Q: A phenylalanine sits beside a cysteine on one of this target's helices. What is the protein, and what binder faces it?

A: It is an excisionase-family DNA-binding protein from Acidaminococcus, possibly just one domain, and the binder is a nanobody. All structures and effects of mutations here are inferred from computer predictions, not measured.

Q: I'll number each chain sequentially, without an antibody scheme. Mutations are always the binder's.

Target: MIEQKLFSVQQAAREYFCGKISRAKIYQLVQQNQIESIHVGKRILIPESSLDSFCQLNSTVPNREKEVV

Starting nanobody: QVQLQQSGGGLVQAGGSLRLSCAASGRSSVILRDGWFRQAPGKEREFVGGILVFTGKTTYADSVRGRFTISRDDAKATVYLQMNSLKPEDTAVYYCATLVLDLDSGGLKRYVIWGQGTQVTVSS

The predicted pose of the binder on its target:
């Protein structure tokens, strides 16, 4: 059985990030395309895989330029 | 700026165990993921395992599956690598790496920061 959880911006703040990243900052990350999302009308839905990918070490980052394998 | 301090390496007989620690300090932003890597003499650095901080999901390289376990103490901002059933092939310098989100700048930028490395030597 395959299930994919979709988070609202508020659910991502409260449930995924446990309140460590605010709703406003998650919205900014979405608007900056750092977190991929689905827009249905005015609603923003964020797949769990998008949040997991945002947290991966193999993302390009400016500090300590060496890539993580 | 976040800094990583590693501890817990050393010399151990094959079949033995060690626990490595990697503690984050300094003015922290949000830690997103901790990872462990190792580099044996003459070889490239390789992934050992990682943990997503907010979900607790762990991943491991095939060579260590079932022998190594990653855990985290969030209150201490410290990640651990429990290494059991050690083999001479596990001899390497072990590095932690941490993905951090900087909330202090308006840019919301992510950084990868590396620990200094700790030697693990497994004798036959």
């Amino acid at each position: 059985m395959i299930e994919q959880k979709l988070f609202s911006v508020q659910q991502a703040a409260r449930e995924y990030f446990c309140g460590k990243i605010s709703r406003a900052k998650i919205y900014q990350l979405v608007q900056q395309n750092q977190i991929e999302s689905i827009h249905v009308g005015k609603r923003i839905l964020i797949p769990e895989s998008s949040l997991d990918s945002f947290c991966q070490l193999n993302s390009t980052v400016p500090n300590r330029e060496k890539e993580v394998v | 700026q976040v800094q990583l301090q590693q501890s817990g390496g050393g010399l151990v007989q094959a079949g033995g165990s060690l626990r490595l620690s990697c503690a984050a300090s300094g003015r922290s932003s949000v830690i997103l993921r901790d990872g462990w890597f190792r580099q044996a003499p003459g070889k490239e650095r390789e992934f050992v395992g990682g943990i997503l901080v907010f979900t607790g999901k762990t991943t491991y390289a095939d060579s260590v599956r079932g022998r190594f376990t990653i855990s985290r103490d969030d209150a201490k901002a410290t990640v651990y690598l429990q290494m059991n059933s050690l083999k001479p092939e596990d001899t390497a310098v072990y590095y932690c790496a941490t993905l951090v989100l900087d909330l202090d700048s308006g840019g919301l930028k992510r950084y990868v920061i590396w620990g200094q490395g700790t030697q693990v030597t497994v004798s036959s």

The first candidate has L32Y and L101F. Leu32 in CDR1 touches target Phe54 and Cys55, and Leu101 in CDR3 touches target Ile21 and Phe54. Any binding penalty?

A: Yes, a large predicted one. No reliable pose emerges, perhaps because the rings crowd the space around target Phe54.

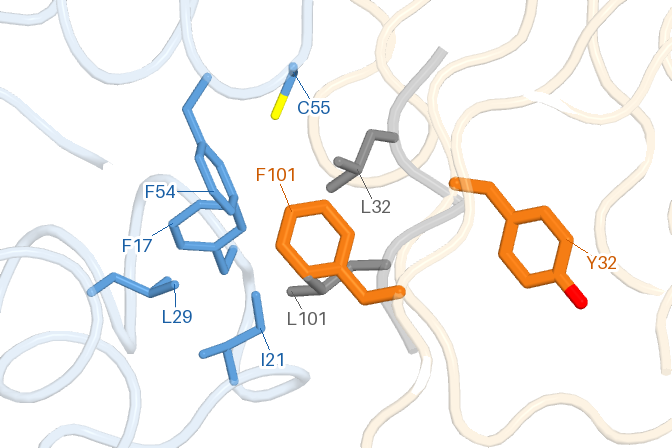
L32Y and L101F near target Ile21, Phe54 and Cys55, with old side chains gray, new ones orange and target residues blue. In every panel, a dashed line is a polar contact in that particular model; the discussion ignores those that don't recur across predictions.

Q: Ser29 has no steady contact, Arg110 packs against target Phe54 and hydrogen-bonds to its backbone, and Val112 touches target Val61. True or false: S29P, R110P and V112T weaken binding.

A: False, predicted binding strengthens, making this the best design so far. Pro110 still meets target Phe54, Thr112 grazes target Asn63, and Pro29 stays clear. The pose shifts, and binder Arg33 hydrogen-bonds to the target backbone at Gln56, Leu57 and Ser59. The prolines may stiffen their loops.

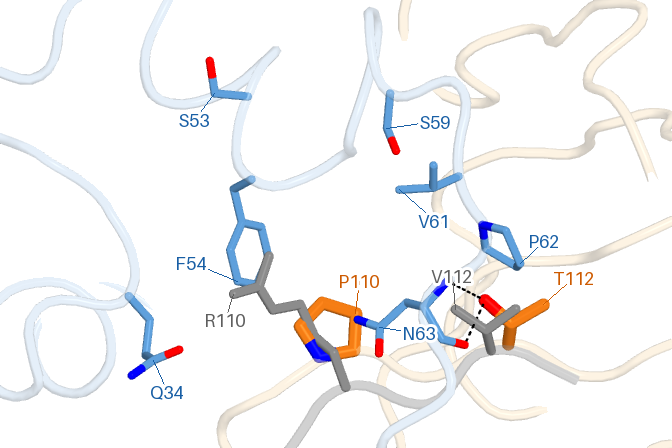
R110P and V112T near target Phe54, Val61 and Asn63.

Q: Leu108 rests on target Gln28, Leu29 and Gln32, and Pro110 on target Phe54. With L108F and P110F, is binding less or more avid than in the best design so far?

A: Less avid, by prediction. The rings reach target Val68 and Lys66 respectively, adding backbone hydrogen bonds, but binder Leu32 loses target Phe54. Contacts with the target's tail may be poor compensation.

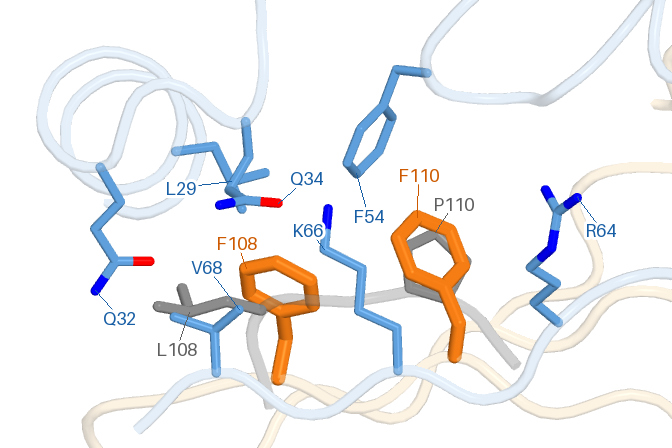
L108F and P110F near target Leu29, Phe54, Lys66 and Val68.

Q: Arg33 holds the target backbone at Gln56, Leu57 and Ser59, while Asp104 has no steady partner. Are R33S and D104S harmful or helpful?

A: Helpful in the model, and both are kept. Ser33 hydrogen-bonds to the backbone of target Cys55, and Ser104 stays free. The pose shifts, bringing binder Ala97 and Leu99 against target Leu57. A shorter side chain at 33 may allow closer seating.

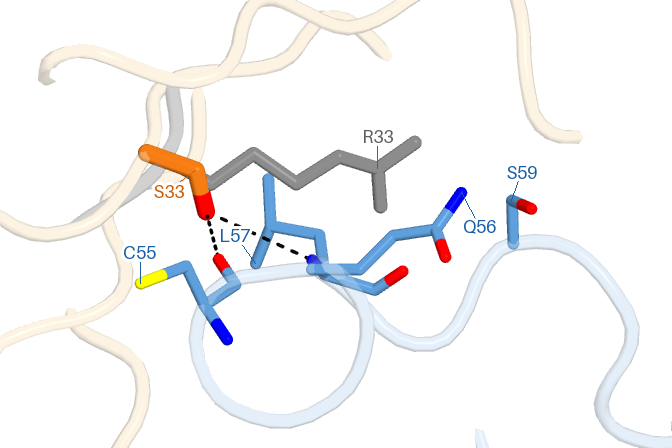
R33S near target Cys55, Gln56, Leu57 and Ser59.

Q: The binder's own Phe54, in CDR2, lies against target Tyr16, Phe17 and Lys20. Leu101 meets target Ile21 and Phe54. Which way do F54A and L101V push binding?

A: Sharply downward, as predicted. Ala54 retains only target Tyr16, and Val101 has no steady contact. Both probably leave hydrophobic surface uncovered.

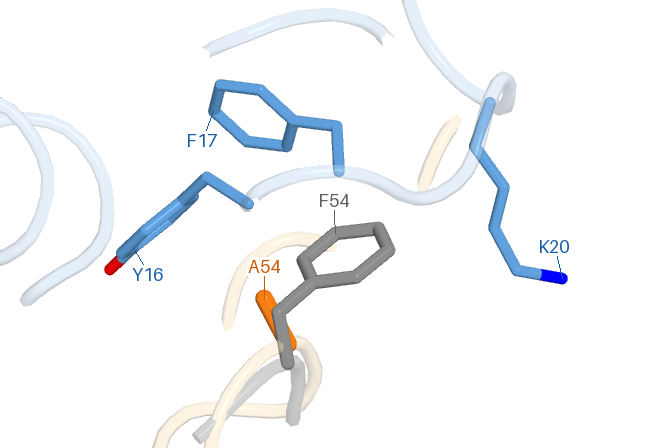
F54A near target Tyr16, Phe17 and Lys20.

Q: Leu52 covers target Asp52, Cys55 and Gln56, and Thr98 brushes target Leu57. Any penalty from L52Q and T98R?

A: Yes, a predicted penalty. Gln52 trades that packing for a hydrogen bond to the backbone of target Asp52, apparently a poor exchange, though Arg98, still only brushing the target, may contribute.

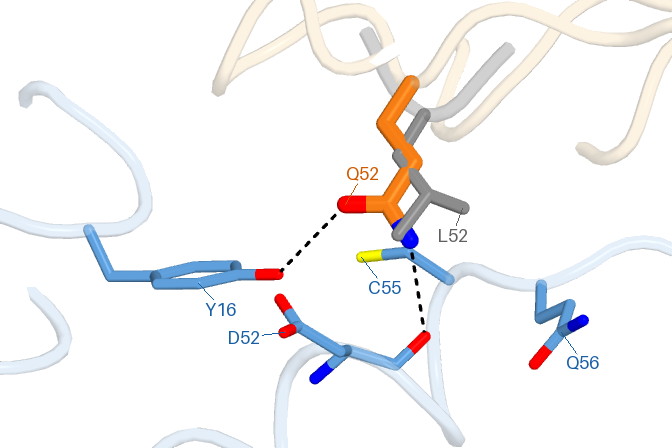
L52Q near target Asp52, Cys55 and Gln56.

Q: Lys57 forms salt bridges with target Glu48 and Asp52. Leu108 lies along target Lys25, Gln28 and Leu29, and Thr112 grazes target Leu57. True or false: K57N, L108Y and T112Y weaken binding.

A: True, it is expected to weaken. Neutral Asn57 loses the acidic pair, and Tyr108 leaves target Leu29 for Gln28 and Gln32. These losses probably outweigh Tyr112's new hold on target Leu57 and Asn58.

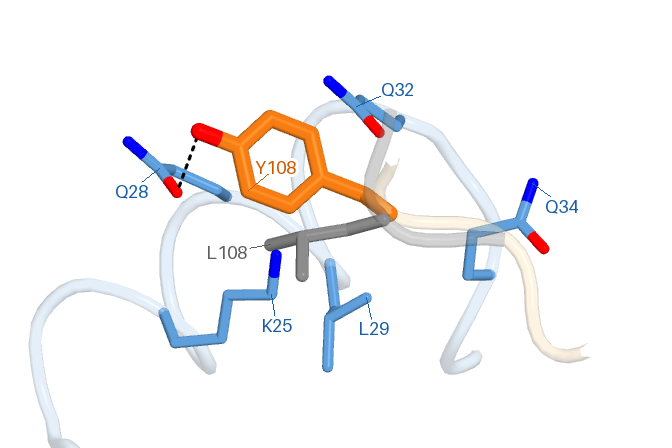
L108Y near target Lys25, Gln28, Leu29 and Gln32.

Q: Leu32 sits on target Phe54 and Cys55, while Asp34 and Gly106 skim target Leu57 and Gln28 respectively. Less or more avid with L32A, D34W and G106S?

A: Far less avid, in the prediction. Ala32 cannot reach target Phe54, a plausible cause. Trp34 adds little contact, while residue 106 gains a backbone hydrogen bond to target Gln28.

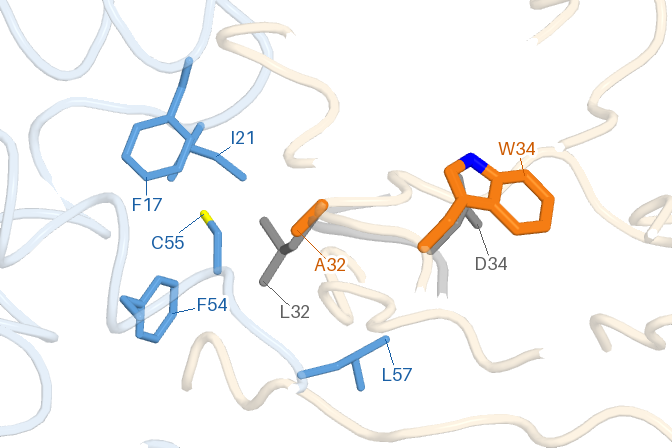
L32A and D34W near target Phe54, Cys55 and Leu57.

Q: Thr98 brushes target Leu57, and Leu99 packs against target Cys55 and Leu57. Are T98I and L99K harmful or helpful?

A: Roughly neutral as modelled, and neither is kept. Ile98 remains marginal. Lys99 still lies against target Leu57 and hydrogen-bonds to the target backbone at Phe54 and Gln56, perhaps offsetting lost packing.

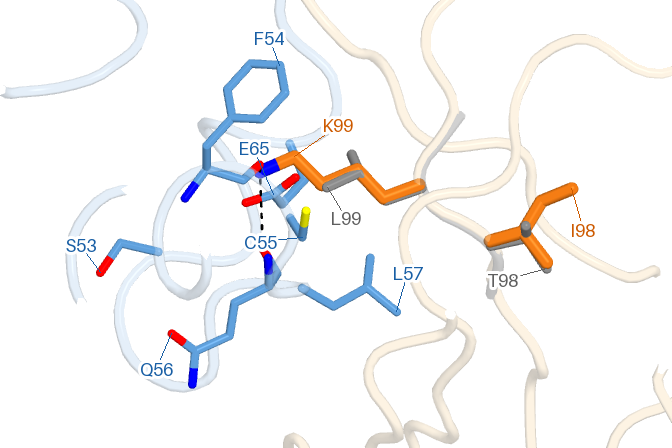
T98I and L99K near target Phe54, Gln56 and Leu57.

Q: Leu32 contacts target Phe54 and Cys55, Thr55 contacts target Tyr16, and Thr98 skims target Leu57. Where do L32T, T55S and T98S send binding?

A: Predicted binding falls steeply. Thr32 hydrogen-bonds to the backbone of target Cys55 but loses target Phe54, and both serines barely reach the target. Reduced nonpolar contact is a likely explanation.

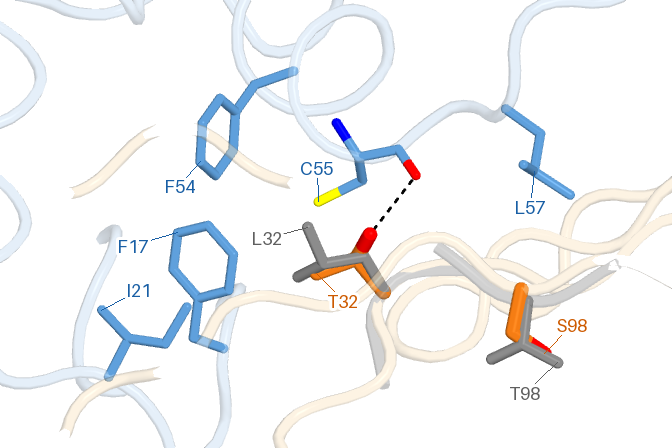
L32T and T98S near target Phe54, Cys55 and Leu57.

Q: Leu32 and Leu99 share target Cys55, and also touch target Phe54 and Leu57 respectively. Any penalty from L32F and L99P?

A: Yes, a heavy computed one. Phe32 adds target Phe17 and Ile21, but the pose shifts, Pro99 loses target Cys55, and binder Leu101 loses target Phe54. The ring may displace its neighbors, or proline may distort CDR3.

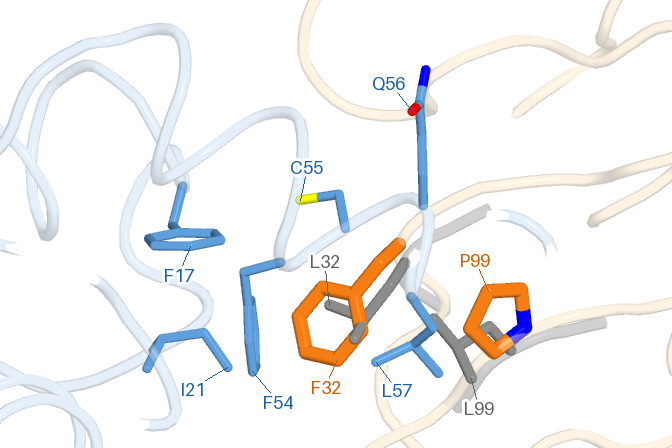
L32F and L99P near target Phe17, Ile21, Phe54 and Cys55.

Q: Val53 has no steady contact, and Gly106 grazes target Gln28. True or false: V53Y and G106Q weaken binding.

A: False, modelled binding strengthens, and both join the best design so far. Residue 106 makes a backbone hydrogen bond to target Gln28, and binder Leu103 gains target Ile21. Tyr53 has no steady partner. Replacing glycine may steady the loop, but the contacts don't establish which mutation helps.

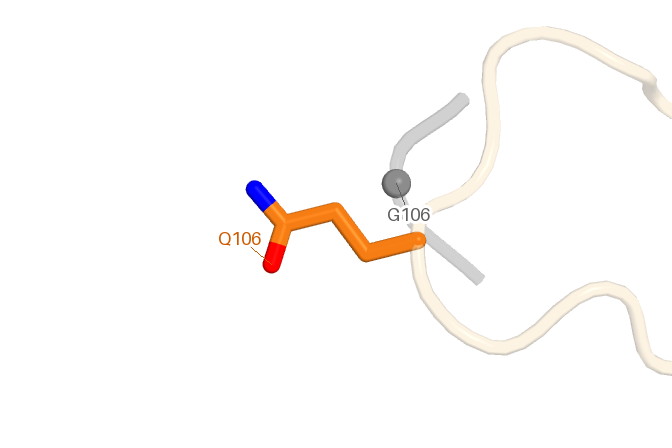
G106Q, with no target residue close enough to be drawn.

Q: Binder Phe54 covers target Tyr16, Phe17 and Lys20, Leu99 meets target Cys55 and Leu57, and Leu101 meets target Phe54. Less or more avid with F54S, L99W and L101F?

A: Much less avid by prediction, with no dependable pose. Removing a ring from CDR2 while adding bulk to CDR3 plausibly spoils the fit.

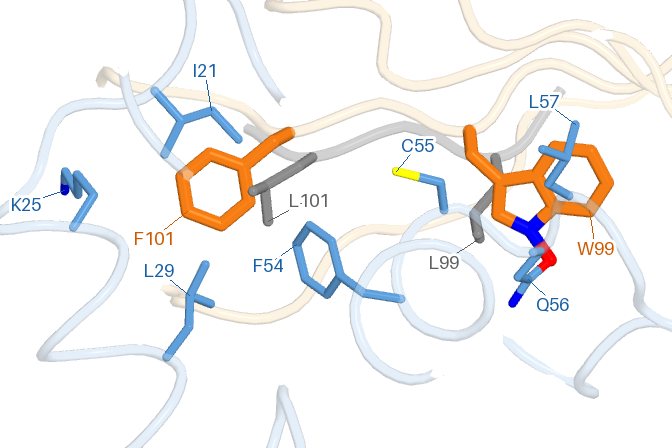
L99W and L101F near target Phe54, Cys55 and Leu57.

Q: Asp34 and Thr112 skim target Leu57, Thr112 also brushing the target's tail. Leu108 rests on target Lys25, Gln28 and Leu29. Are D34M, L108N and T112V harmful or helpful?

A: Harmful, the model suggests. Met34 stays marginal, Val112 packs against target Leu57, and Asn108 hydrogen-bonds to target Lys25 and Gln32. However, binder Leu103 and Gly107 lose their backbone hydrogen bonds, so the loop may sit less well without leucine.

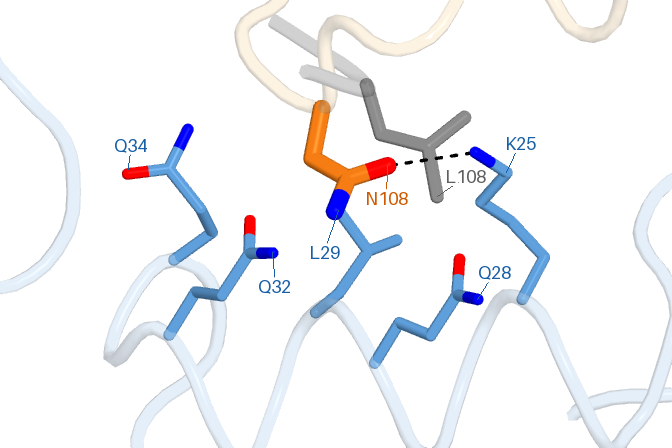
L108N near target Lys25, Leu29 and Gln32.

Q: Leu32 touches target Phe54 and Cys55, binder Phe54 touches target Tyr16, Phe17 and Lys20, and Gly107 makes a backbone hydrogen bond to target Gln32. Which way do L32T, F54T and G107N move binding?

A: Far downward, as computed. Thr32 holds only target Cys55, Thr54 barely reaches the target's aromatic pair, and Asn107 loses contact. Each could cost something.

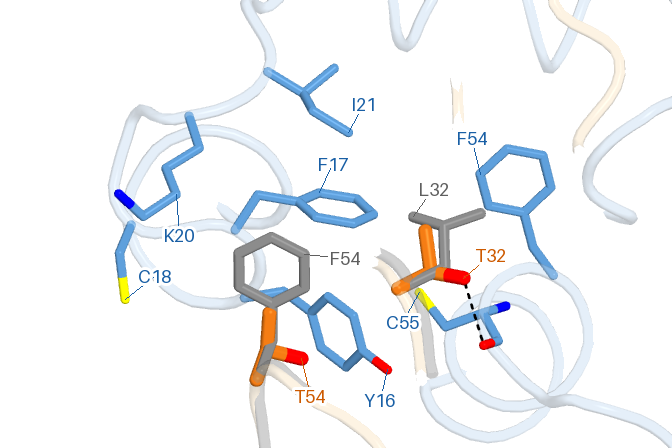
L32T and F54T near target Tyr16, Phe17, Phe54 and Cys55.

Q: Leu32 and Leu101 both lean on target Phe54. Any penalty from L32F and L101R?

A: Yes, a severe predicted one, and no trustworthy pose forms. Extra bulk and a charge probably suit this hydrophobic spot poorly.

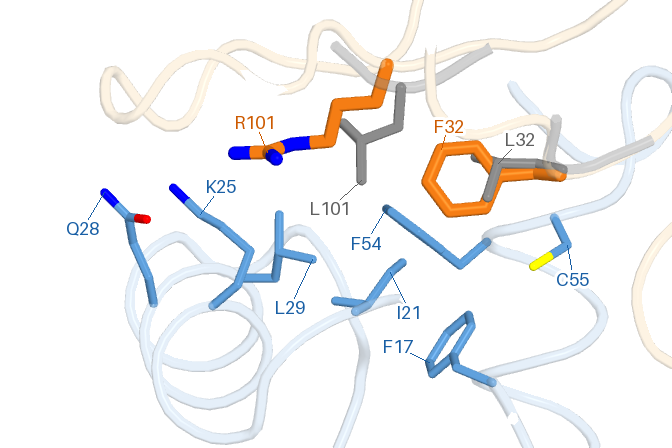
L32F and L101R near target Ile21, Phe54 and Cys55.

Q: Thr98 grazes target Leu57, and Leu101 touches target Phe54. True or false: T98G and L101Y weaken binding.

A: True, in the prediction. Gly98 remains marginal. Tyr101 keeps target Phe54 and adds Lys25 and Leu29, yet binder residues 103, 107 and 108 lose their backbone hydrogen bonds. The ring may push the loop off the target.

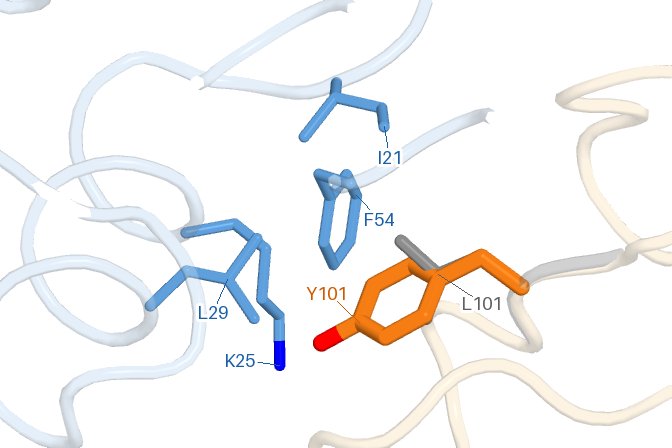
L101Y near target Lys25, Leu29 and Phe54.

Q: Ser33 hydrogen-bonds to the backbone of target Cys55, Gly35 skims target Leu57, and Gln106 has its backbone bond to target Gln28. Less or more avid with S33G, G35L and Q106R?

A: Far less avid, as modelled. Both hydrogen bonds vanish, all the new residues merely graze the target, and binder Ala97 loses target Leu57. Leu35 might also crowd the nanobody's own fold.

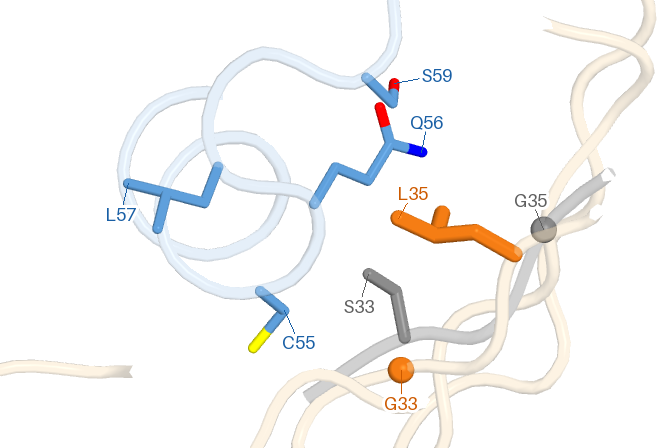
S33G and G35L near target Cys55, Gln56 and Leu57.

Q: Binder Phe54 spans target Tyr16, Phe17 and Lys20, and Leu101 meets target Phe54. Are F54I and L101I harmful or helpful?

A: Very harmful, by prediction. Ile54 loses target Tyr16, and Ile101 only brushes target Leu29 and Phe54. Both remain hydrophobic, so shape seems to matter too.

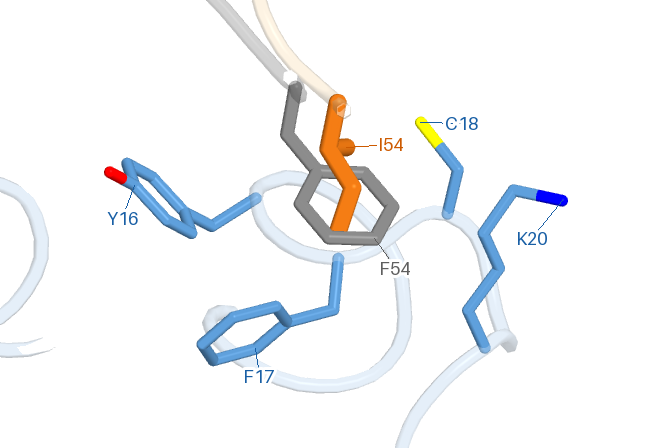
F54I near target Tyr16, Phe17 and Lys20.

Q: Which design is best overall?

A: The one carrying S29P, R33S, V53Y, D104S, G106Q, R110P and V112T. It has a confidently modelled interface and is predicted to bind far better than the start.

Its sequence: QVQLQQSGGGLVQAGGSLRLSCAASGRSPVILSDGWFRQAPGKEREFVGGILYFTGKTTYADSVRGRFTISRDDAKATVYLQMNSLKPEDTAVYYCATLVLDLSSQGLKPYTIWGQGTQVTVSS

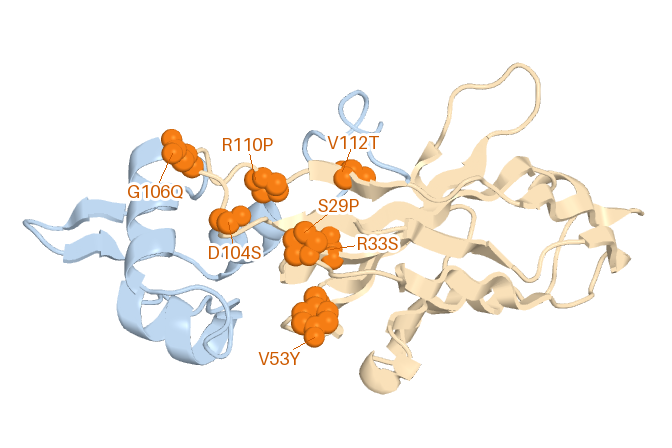
The final complex, target pale blue and binder pale orange, with side chains that differ from the start as orange spheres.

Q: What does this target want from a binder?

A: The predictions favor closely fitted hydrophobic side chains: Leu32, Leu101 and Pro110 around target Phe54, Leu52 beside target Cys55, and Leu108 on target Leu29. Binder Phe54 supplies a ring for target Tyr16 and Phe17. Binder Ala97, Leu99 and framework Phe37 meet target Leu57, though lysine appears tolerable at 99.

For polar contacts, they favor binder Lys57 against target Glu48 and Asp52, a small Ser33 at the backbone of target Cys55, and CDR3 backbone hydrogen bonds to target Lys25, Gln28, Gln32 and Gln34.

They disfavor shrinking or enlarging the leucines at binder positions 32, 101 and 108, removing the ring at 54, and trading hydrophobic packing at 32, 52 or 108 for hydrogen bonds. Every candidate combines mutations, so these preferences are inferences, best supported where different replacements at one position fare alike.